# Antibody Fv substitutions against a bacterial DUF2023 domain-containing protein

Target sequence: MELFKNLIYEYKKGMRDLALYTCESDLVEEFIIILEKMKIQYLFINLPKNKSNLFFGNPFCLEIVRRFSNKELSKLSPYEDFILGIMLGYSRNEQYHRVLSRI

Starting Fv, with the heavy chain (HC) and light chain (LC) each numbered sequentially: VH: QVQLQESGPGLVKPSETLSLTCTVSGGSITQSLVLWTWIRQSPGKGLEWIGHINRRKRTFYNPSLKSRLTISIDTSKTQFSLKLSSVTAADTAIYYCVRWDLRTNSDIWGQGTMVTVSS VL: DIQMTQSPSSLSASVGDRVTITCQASQDIFYFFNWYQQKPGKAPKLLIYDADALRTGVPSRFSGSGSGTDFTFTISSLQPEDIATYFCQHNAALLIAFGGGTKVEIK

Structure prediction before any mutation:
Amino acid sequence: MELFKNLIYEYKKGMRDLALYTCESDLVEEFIIILEKMKIQYLFINLPKNKSNLFFGNPFCLEIVRRFSNKELSKLSPYEDFILGIMLGYSRNEQYHRVLSRI
Amino acid sequence: QVQLQESGPGLVKPSETLSLTCTVSGGSITQSLVLWTWIRQSPGKGLEWIGHINRRKRTFYNPSLKSRLTISIDTSKTQFSLKLSSVTAADTAIYYCVRWDLRTNSDIWGQGTMVTVSS
Amino acid sequence: DIQMTQSPSSLSASVGDRVTITCQASQDIFYFFNWYQQKPGKAPKLLIYDADALRTGVPSRFSGSGSGTDFTFTISSLQPEDIATYFCQHNAALLIAFGGGTKVEIK
Repeated sequence: MELFKNLIYEYKKGMRDLALYTCESDLVEEFIIILEKMKIQYLFINLPKNKSNLFFGNPFCLEIVRRFSNKELSKLSPYEDFILGIMLGYSRNEQYHRVLSRI
Repeated sequence: QVQLQESGPGLVKPSETLSLTCTVSGGSITQSLVLWTWIRQSPGKGLEWIGHINRRKRTFYNPSLKSRLTISIDTSKTQFSLKLSSVTAADTAIYYCVRWDLRTNSDIWGQGTMVTVSS
Repeated sequence: DIQMTQSPSSLSASVGDRVTITCQASQDIFYFFNWYQQKPGKAPKLLIYDADALRTGVPSRFSGSGSGTDFTFTISSLQPEDIATYFCQHNAALLIAFGGGTKVEIK
């Protein structure tokens, strides 16, 4: 909950364009209710072992994620993975090295 | 393969409570990311969502019906149910129970049961 | 509450014709939008989910497009078995509302 609220704060302040929150699938509806009350767009992807990835933020970022070739993030192409890492605001230098090691 | 079957009285008197049960067979009623849903259809109003309940008993109600509506789930009987109080002729409809799976955007519909509100 | 305005309410077309149905949401619903087909005496059947994704087993002559507030359903070449009523539906915020339906007939 505290991590989720911090991601919302960062998005609302313009510090990030896209957030990813991994949660128990049983709680996805509760997080969706919070995002809807704050008028933040989202999508989610179910994962094994009762987990889900909840993406929220800029609608253009969400459309890019929706168009990825695979719903499993571990199966994204190196370039898709790079795009995601940049949108999530991860360390850019680490993302550059990561993609170059995989292509 | 999951199957849903609606059951309950086909005739209800005005001002009384409409009560329906959906029996789920061929699968679990306790799966995460599933919404157990009631939808009705009348000749004059078309398709109308009534509400959902999930395995944690969180309910989502149509605001127009919320004051008269209770949806519940009984995991021991593999059933979920609908109660709509103070019914009028406007509540005459075919009532469907529906399993809406958020993971796959799949749904499974019961066959529907006609409920008539008449004196 | 989010209202769905569907048009037309009915249409009549020849076998082989392109059929288009539209639906407008009163608020931005992103891609939380679906199309259903209902034949007389049957429960509605989901054809298209997330605005443009065909359900498994749905013929490729059916398609959907749009996002936000304006959504379009198309049958590229109408077949006799497509006689049905078609409904749009949103599922934003885990709520549901349906459009008024479009009755499709062969003339």

All structures and effects described here are predictions from a structural model, plausible but untested by experiment.

## CDR-H3 and the surrounding loops

The first mutant carried phenylalanine in place of HC Leu35, tyrosine in place of HC Leu102 and valine in place of LC Phe30. Both leucines had grazed target Glu29, HC Leu102 also brushing Phe44, while LC Phe30 had rested on target Gln41 and Leu62. The combination was predicted to impair binding severely. No reliable pose emerged, so the cause could not be traced.

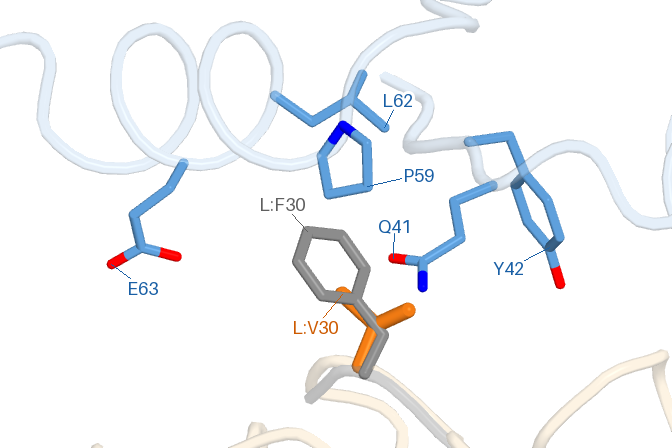
Valine (orange) in place of LC Phe30 (gray), overlaid on the parent pose, with target residues including Gln41 and Leu62 in blue. These views use one predicted model apiece and draw its polar contacts as dashes; some don't hold up in repeat predictions, and the text doesn't count them.

The next mutant had valine in place of HC Arg56, which lay against target Asp26, tyrosine in place of HC Arg58, which formed a salt bridge with target Glu30, and tyrosine in place of LC Phe30. Affinity was expected to fall sharply, and the complex could not be placed with confidence. Removing positive charge opposite an acidic patch may have contributed.

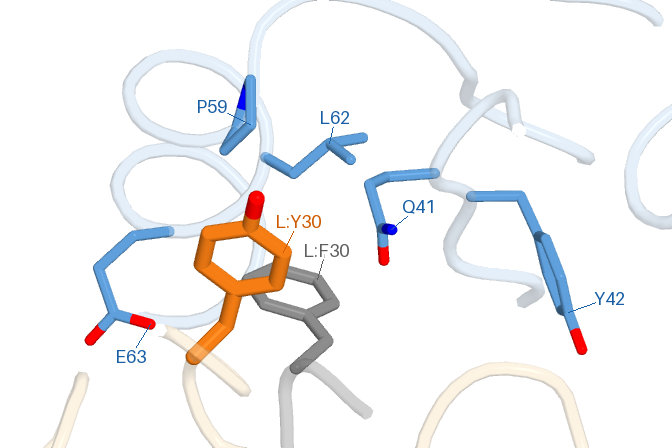
Tyrosine in place of LC Phe30, with target Gln41, Leu62 and Glu63.

Methionine in place of HC Leu102, the residue skimming target Glu29 and Phe44, was tried alone. It was predicted to improve binding, and this mutant became the parent sequence. Methionine packed against both residues, probably because its flexible, unbranched chain reached farther than leucine. HC Arg56 also gained a salt bridge with target Asp26.

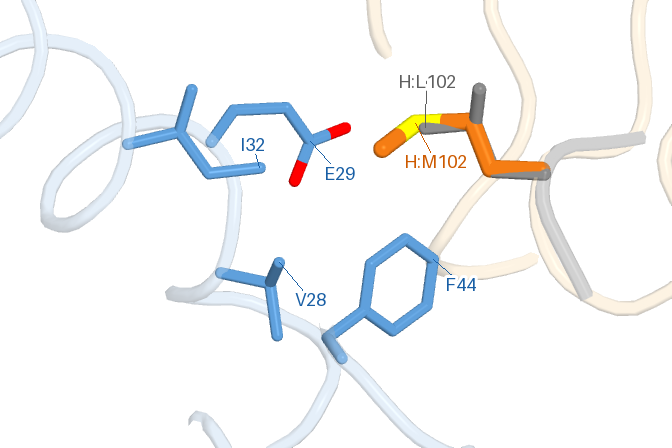
Methionine in place of HC Leu102, with target Glu29, Ile32 and Phe44.

## The light-chain face

Phenylalanine in place of LC Tyr31, lysine in place of LC Phe32 and isoleucine in place of LC Ala93 were introduced together. The old residues had touched target Leu43 and Arg66, Tyr42, and Glu36, respectively. The set was expected to enhance affinity and was carried forward. LC Phe31 kept Arg66 and LC Lys32 kept Tyr42, while LC Ile93 spread across target Ile32, Ile33 and Glu36, hydrogen-bonding to the last through its backbone. Covering this hydrophobic helix face was a plausible benefit, although no substitution was isolated.

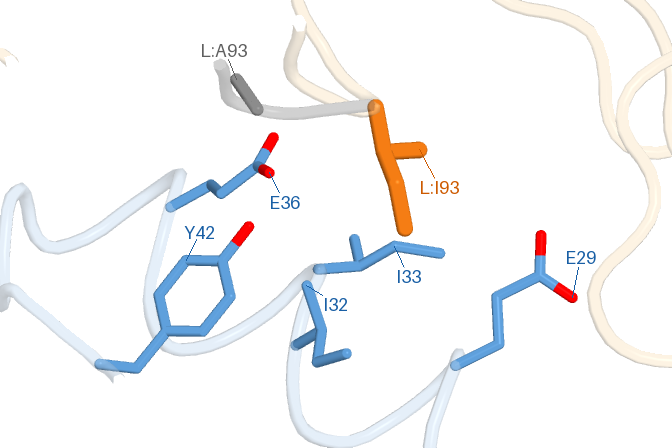
Isoleucine in place of LC Ala93, with target Ile32, Ile33 and Glu36.

Another mutant combined histidine in place of LC Phe30, then against target Gln41, Leu62 and Glu63, with glycine in place of LC Ala92, which hardly met target Glu36. Predicted binding was essentially unchanged, and the parent sequence stayed. Histidine added hydrogen bonds to target Glu63 and the Pro59 backbone, while glycine remained marginal. The new bonds may only have replaced ones otherwise made with water.

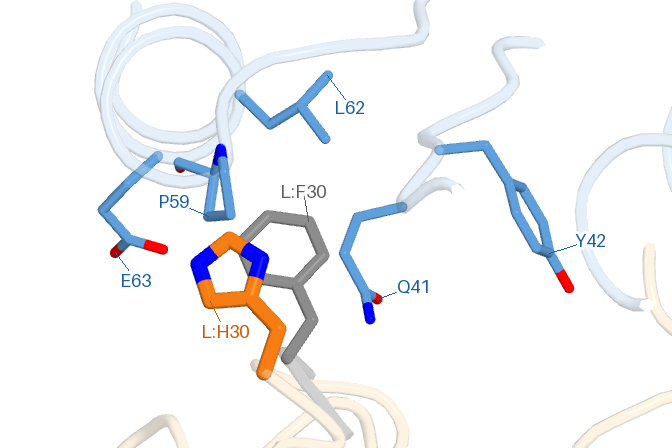
Histidine in place of LC Phe30, with target Gln41, Pro59 and Glu63.

## CDR-H1 and its partner loops

Asparagine in place of HC Leu33 altered a residue packed against target Val28 and Phe44. This was expected to leave affinity about the same and was not adopted. Asparagine lost Val28 but hydrogen-bonded to target Asn46 and the Ser25 backbone, apparently an even trade of hydrophobic for polar contact.

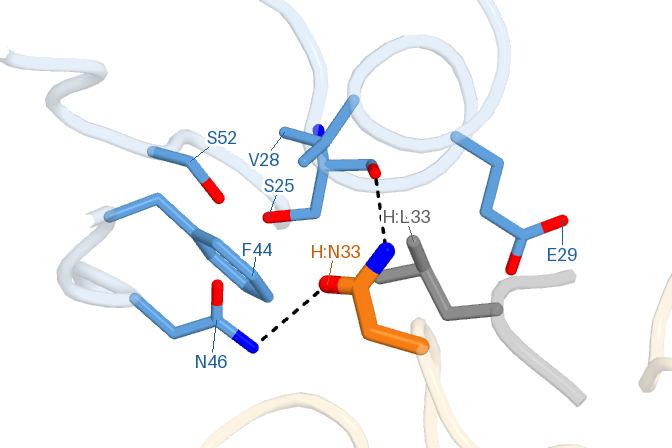
Asparagine in place of HC Leu33, with target Ser25, Val28, Phe44 and Asn46.

Phenylalanine in place of HC Leu35 was next paired with isoleucine in place of LC Ala92. The old side chains had only brushed target Glu29 and Glu36, respectively. Binding was predicted to improve, making this the new parent sequence. Each larger residue packed against its glutamate, and HC Met102 gained contact with target Ile32 and Tyr42, suggesting that loose space had been filled. HC Phe35 was therefore unlikely to explain the first mutant's result by itself.

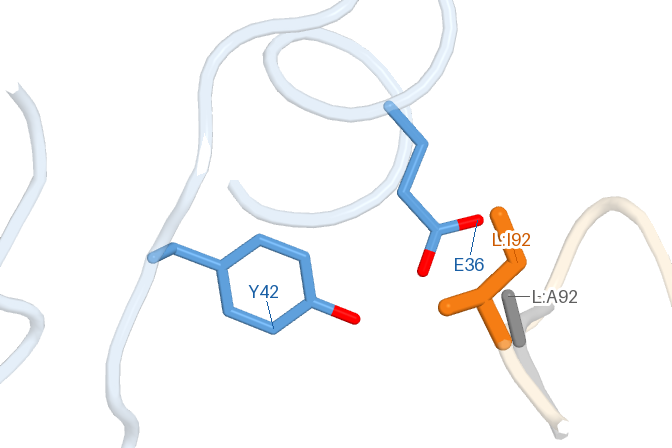
Isoleucine in place of LC Ala92, with target Glu36 and Tyr42.

The following mutant had arginine in place of HC Ser32, asparagine in place of HC Leu33 and glutamate in place of LC Ile93. The serine had hydrogen-bonded to target Asp26, the leucine had touched Val28, Glu29 and Phe44, and the isoleucine had covered Ile32, Ile33 and Glu36. These substitutions were expected to reduce affinity greatly and were discarded. The pose shifted, HC Arg32 met Asp26 without the hydrogen bond, and LC Glu93 retained only a glancing contact with Glu36. An acid probably suited neither the target's isoleucines nor its glutamate.

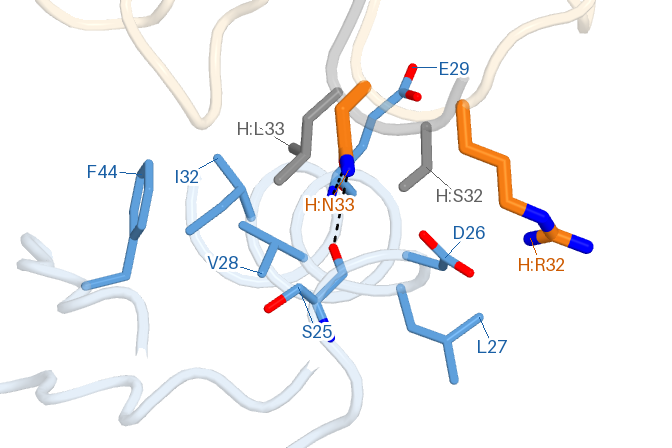
Arginine in place of HC Ser32 and asparagine in place of HC Leu33, with target Ser25, Asp26, Glu29 and Phe44.

Glutamine in place of HC Ser32, the partner of target Asp26, was combined with valine in place of LC Phe31 and glycine in place of LC Lys32. The phenylalanine had rested on target Leu43 and Arg66, and the lysine had packed on target Tyr42 and hydrogen-bonded to its backbone. This mutant was predicted to impair binding and was dropped. HC Gln32 preserved the Asp26 bond, but LC Val31 moved to Gln41 and Tyr42, and LC Gly32 made no lasting contact. The shortened LC side chains were the likelier cause.

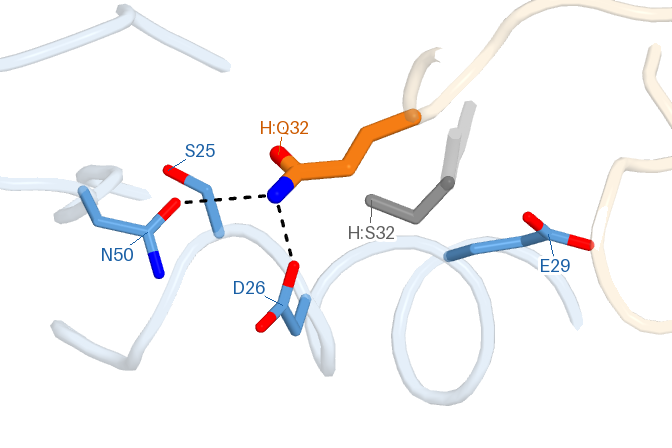
Glutamine in place of HC Ser32, with target Ser25, Asp26 and Asn50.

Asparagine in place of HC Leu33, which now touched target Val28, Glu29 and Phe44, was tested alone in the current parent sequence. No appreciable change in affinity was expected, and leucine stayed. Hydrogen bonds to the target backbone at Ser25 and Glu29 seemed to offset the lost packing. This pointed to HC Arg32 or LC Glu93 as the liability in the earlier mutant containing all three.

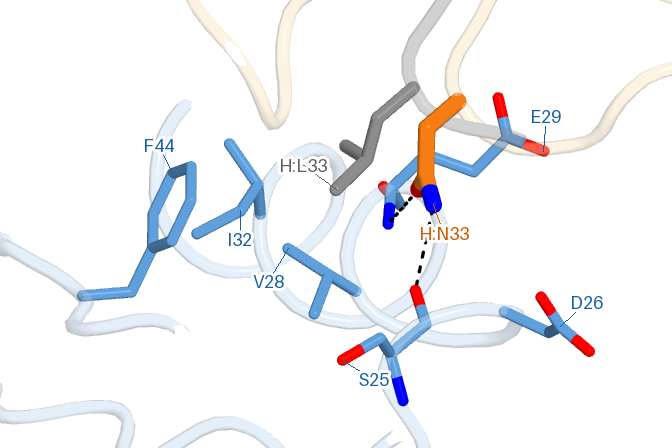
Asparagine in place of HC Leu33, with target Ser25, Val28, Glu29 and Phe44.

## CDR-L3 and the interface rim

Asparagine in place of HC Thr30 and serine in place of LC Ile96, both at positions without steady target contact, accompanied serine in place of LC Phe30, which lay on target Gln41, Leu62 and Glu63. Predicted binding improved, and the mutant became the parent sequence. LC Ser30 touched only Gln41, to which LC Asp28 gained a hydrogen bond, and the other new residues made no persistent contact. The contacts did not clearly explain the gain, but the ring at LC 30 appeared dispensable.

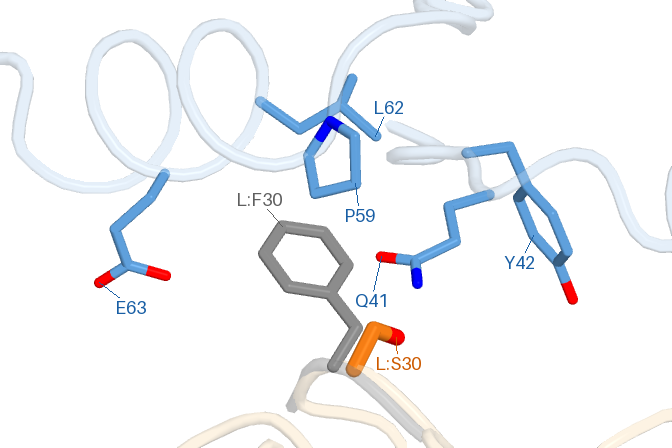
Serine in place of LC Phe30, with target Gln41, Leu62 and Glu63.

A further mutant put phenylalanine in place of LC Ser30, beside target Gln41, leucine in place of LC Ile93, on target Ile32, Ile33 and Glu36, and isoleucine in place of LC Leu94, on target Glu36 and Lys37. A large reduction in affinity was expected, so it was set aside. LC Phe30 reached Pro59, but LC Leu93 lost both target isoleucines and its backbone bond, and LC Ile94 lost Lys37. Since earlier parents had tolerated LC Phe30, side-chain shape in CDR-L3 probably mattered more.

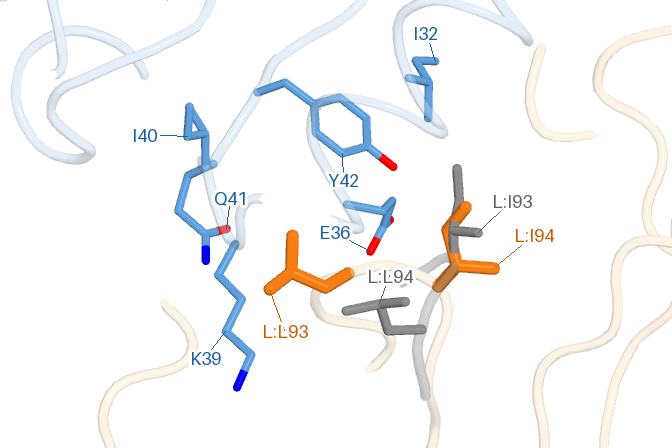
Leucine in place of LC Ile93 and isoleucine in place of LC Leu94, with the parent overlaid on the mutant pose, near target Ile32, Glu36 and Gln41.

Lysine in place of HC Asn54, which hydrogen-bonded to target Glu29, was paired with arginine in place of LC Ile93 on the hydrophobic helix face. The pair was predicted to impair binding severely and was not kept. No dependable pose was found. Although the helix was acidic, long charged side chains may have fitted these sites poorly.

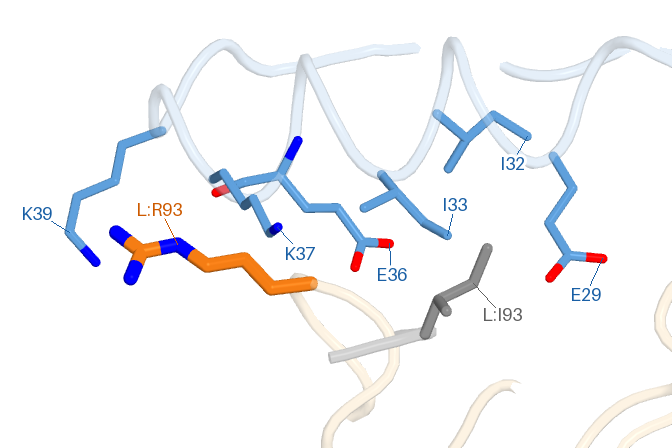
Arginine in place of LC Ile93, overlaid on the parent pose, with target Ile32, Ile33 and Glu36.

Another mutant had valine in place of HC Leu33, threonine in place of HC Arg58 and alanine in place of LC Ile93. The leucine had touched target Val28, Glu29 and Phe44, and the arginine had paired with target Glu30 near Lys37 while sharing Ile33 with the isoleucine. Expected affinity dropped steeply, and the parent sequence was retained. HC Val33 lost Val28, HC Thr58 only grazed Ile33, and LC Ala93 kept just its backbone bond to Glu36. Losing the salt bridge while uncovering the helix was the likely cost.

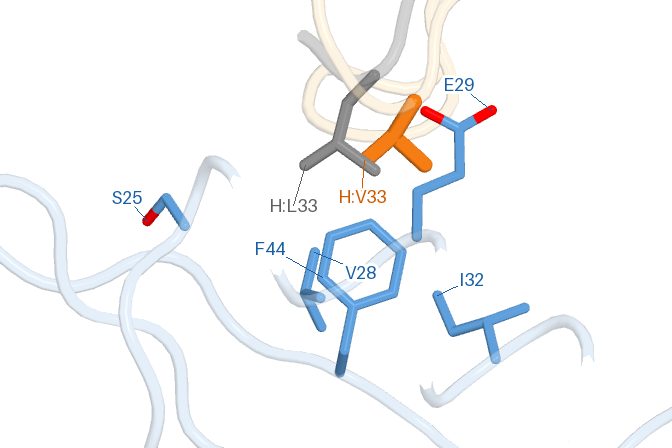
Valine in place of HC Leu33, with target Val28, Glu29 and Phe44.

Tyrosine in place of LC Asp52, which formed a salt bridge with target Arg66, was combined with isoleucine in place of LC Leu94, on target Glu36 and Lys37. Together they were predicted to impair binding and were not adopted. LC Tyr52 packed against and hydrogen-bonded to Arg66, and LC Ile94 kept leucine's contacts. The lost charge pair was the most evident explanation, though the isoleucine could have contributed.

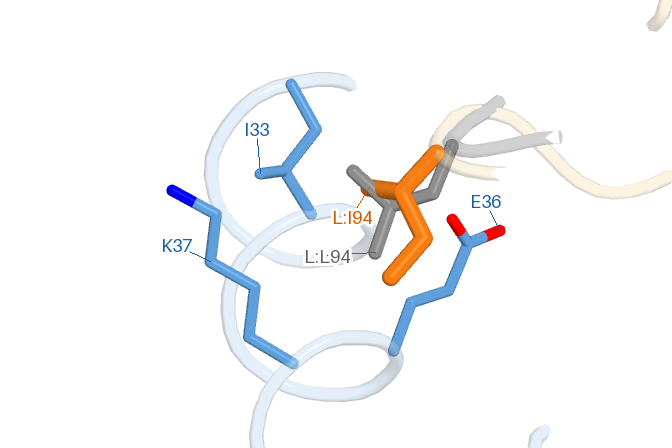
Isoleucine in place of LC Leu94, with target Ile33, Glu36 and Lys37.

## The whole interface

The best design carried HC Asn30, Phe35 and Met102 with LC Ser30, Phe31, Lys32, Ile92, Ile93 and Ser96. It was predicted to bind far better than the starting Fv, through a confidently modelled interface.

Final sequence: VH: QVQLQESGPGLVKPSETLSLTCTVSGGSINQSLVFWTWIRQSPGKGLEWIGHINRRKRTFYNPSLKSRLTISIDTSKTQFSLKLSSVTAADTAIYYCVRWDMRTNSDIWGQGTMVTVSS VL: DIQMTQSPSSLSASVGDRVTITCQASQDISFKFNWYQQKPGKAPKLLIYDADALRTGVPSRFSGSGSGTDFTFTISSLQPEDIATYFCQHNIILLSAFGGGTKVEIK

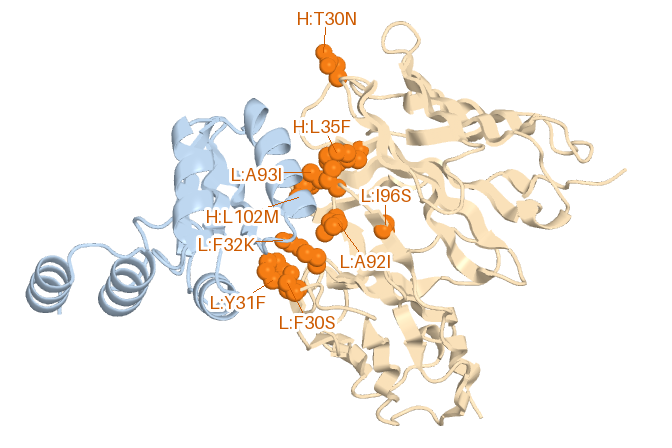
The final complex, with the target pale blue, the Fv pale orange and side chains differing from the start as orange spheres.

The predictions favored close hydrophobic coverage of the target helix from Glu29 to Glu36, with phenylalanine at HC 35, flexible methionine at HC 102 reaching to Phe44, and isoleucines at LC 92 and 93. Polar partners surrounded this core: HC Ser32 and Arg103 for target Asp26, HC Asn54 for Glu29, HC Arg58 for Glu30, and LC Asp52 for Arg66. Long or aromatic side chains at LC 31 and 32 covered target Tyr42, Leu43 and Arg66. HC 33 accepted leucine or asparagine, and LC 30 needed no ring.

The predictions argued against shortening LC 31 and 32, removing the charge at HC 58 or LC 52, and replacing LC Leu94 with isoleucine. Every mutant that replaced LC Ile93, whether with a charged, smaller or differently branched residue, was expected to bind much more weakly. Each of these warnings rested on combined substitutions, so the individual costs remained uncertain.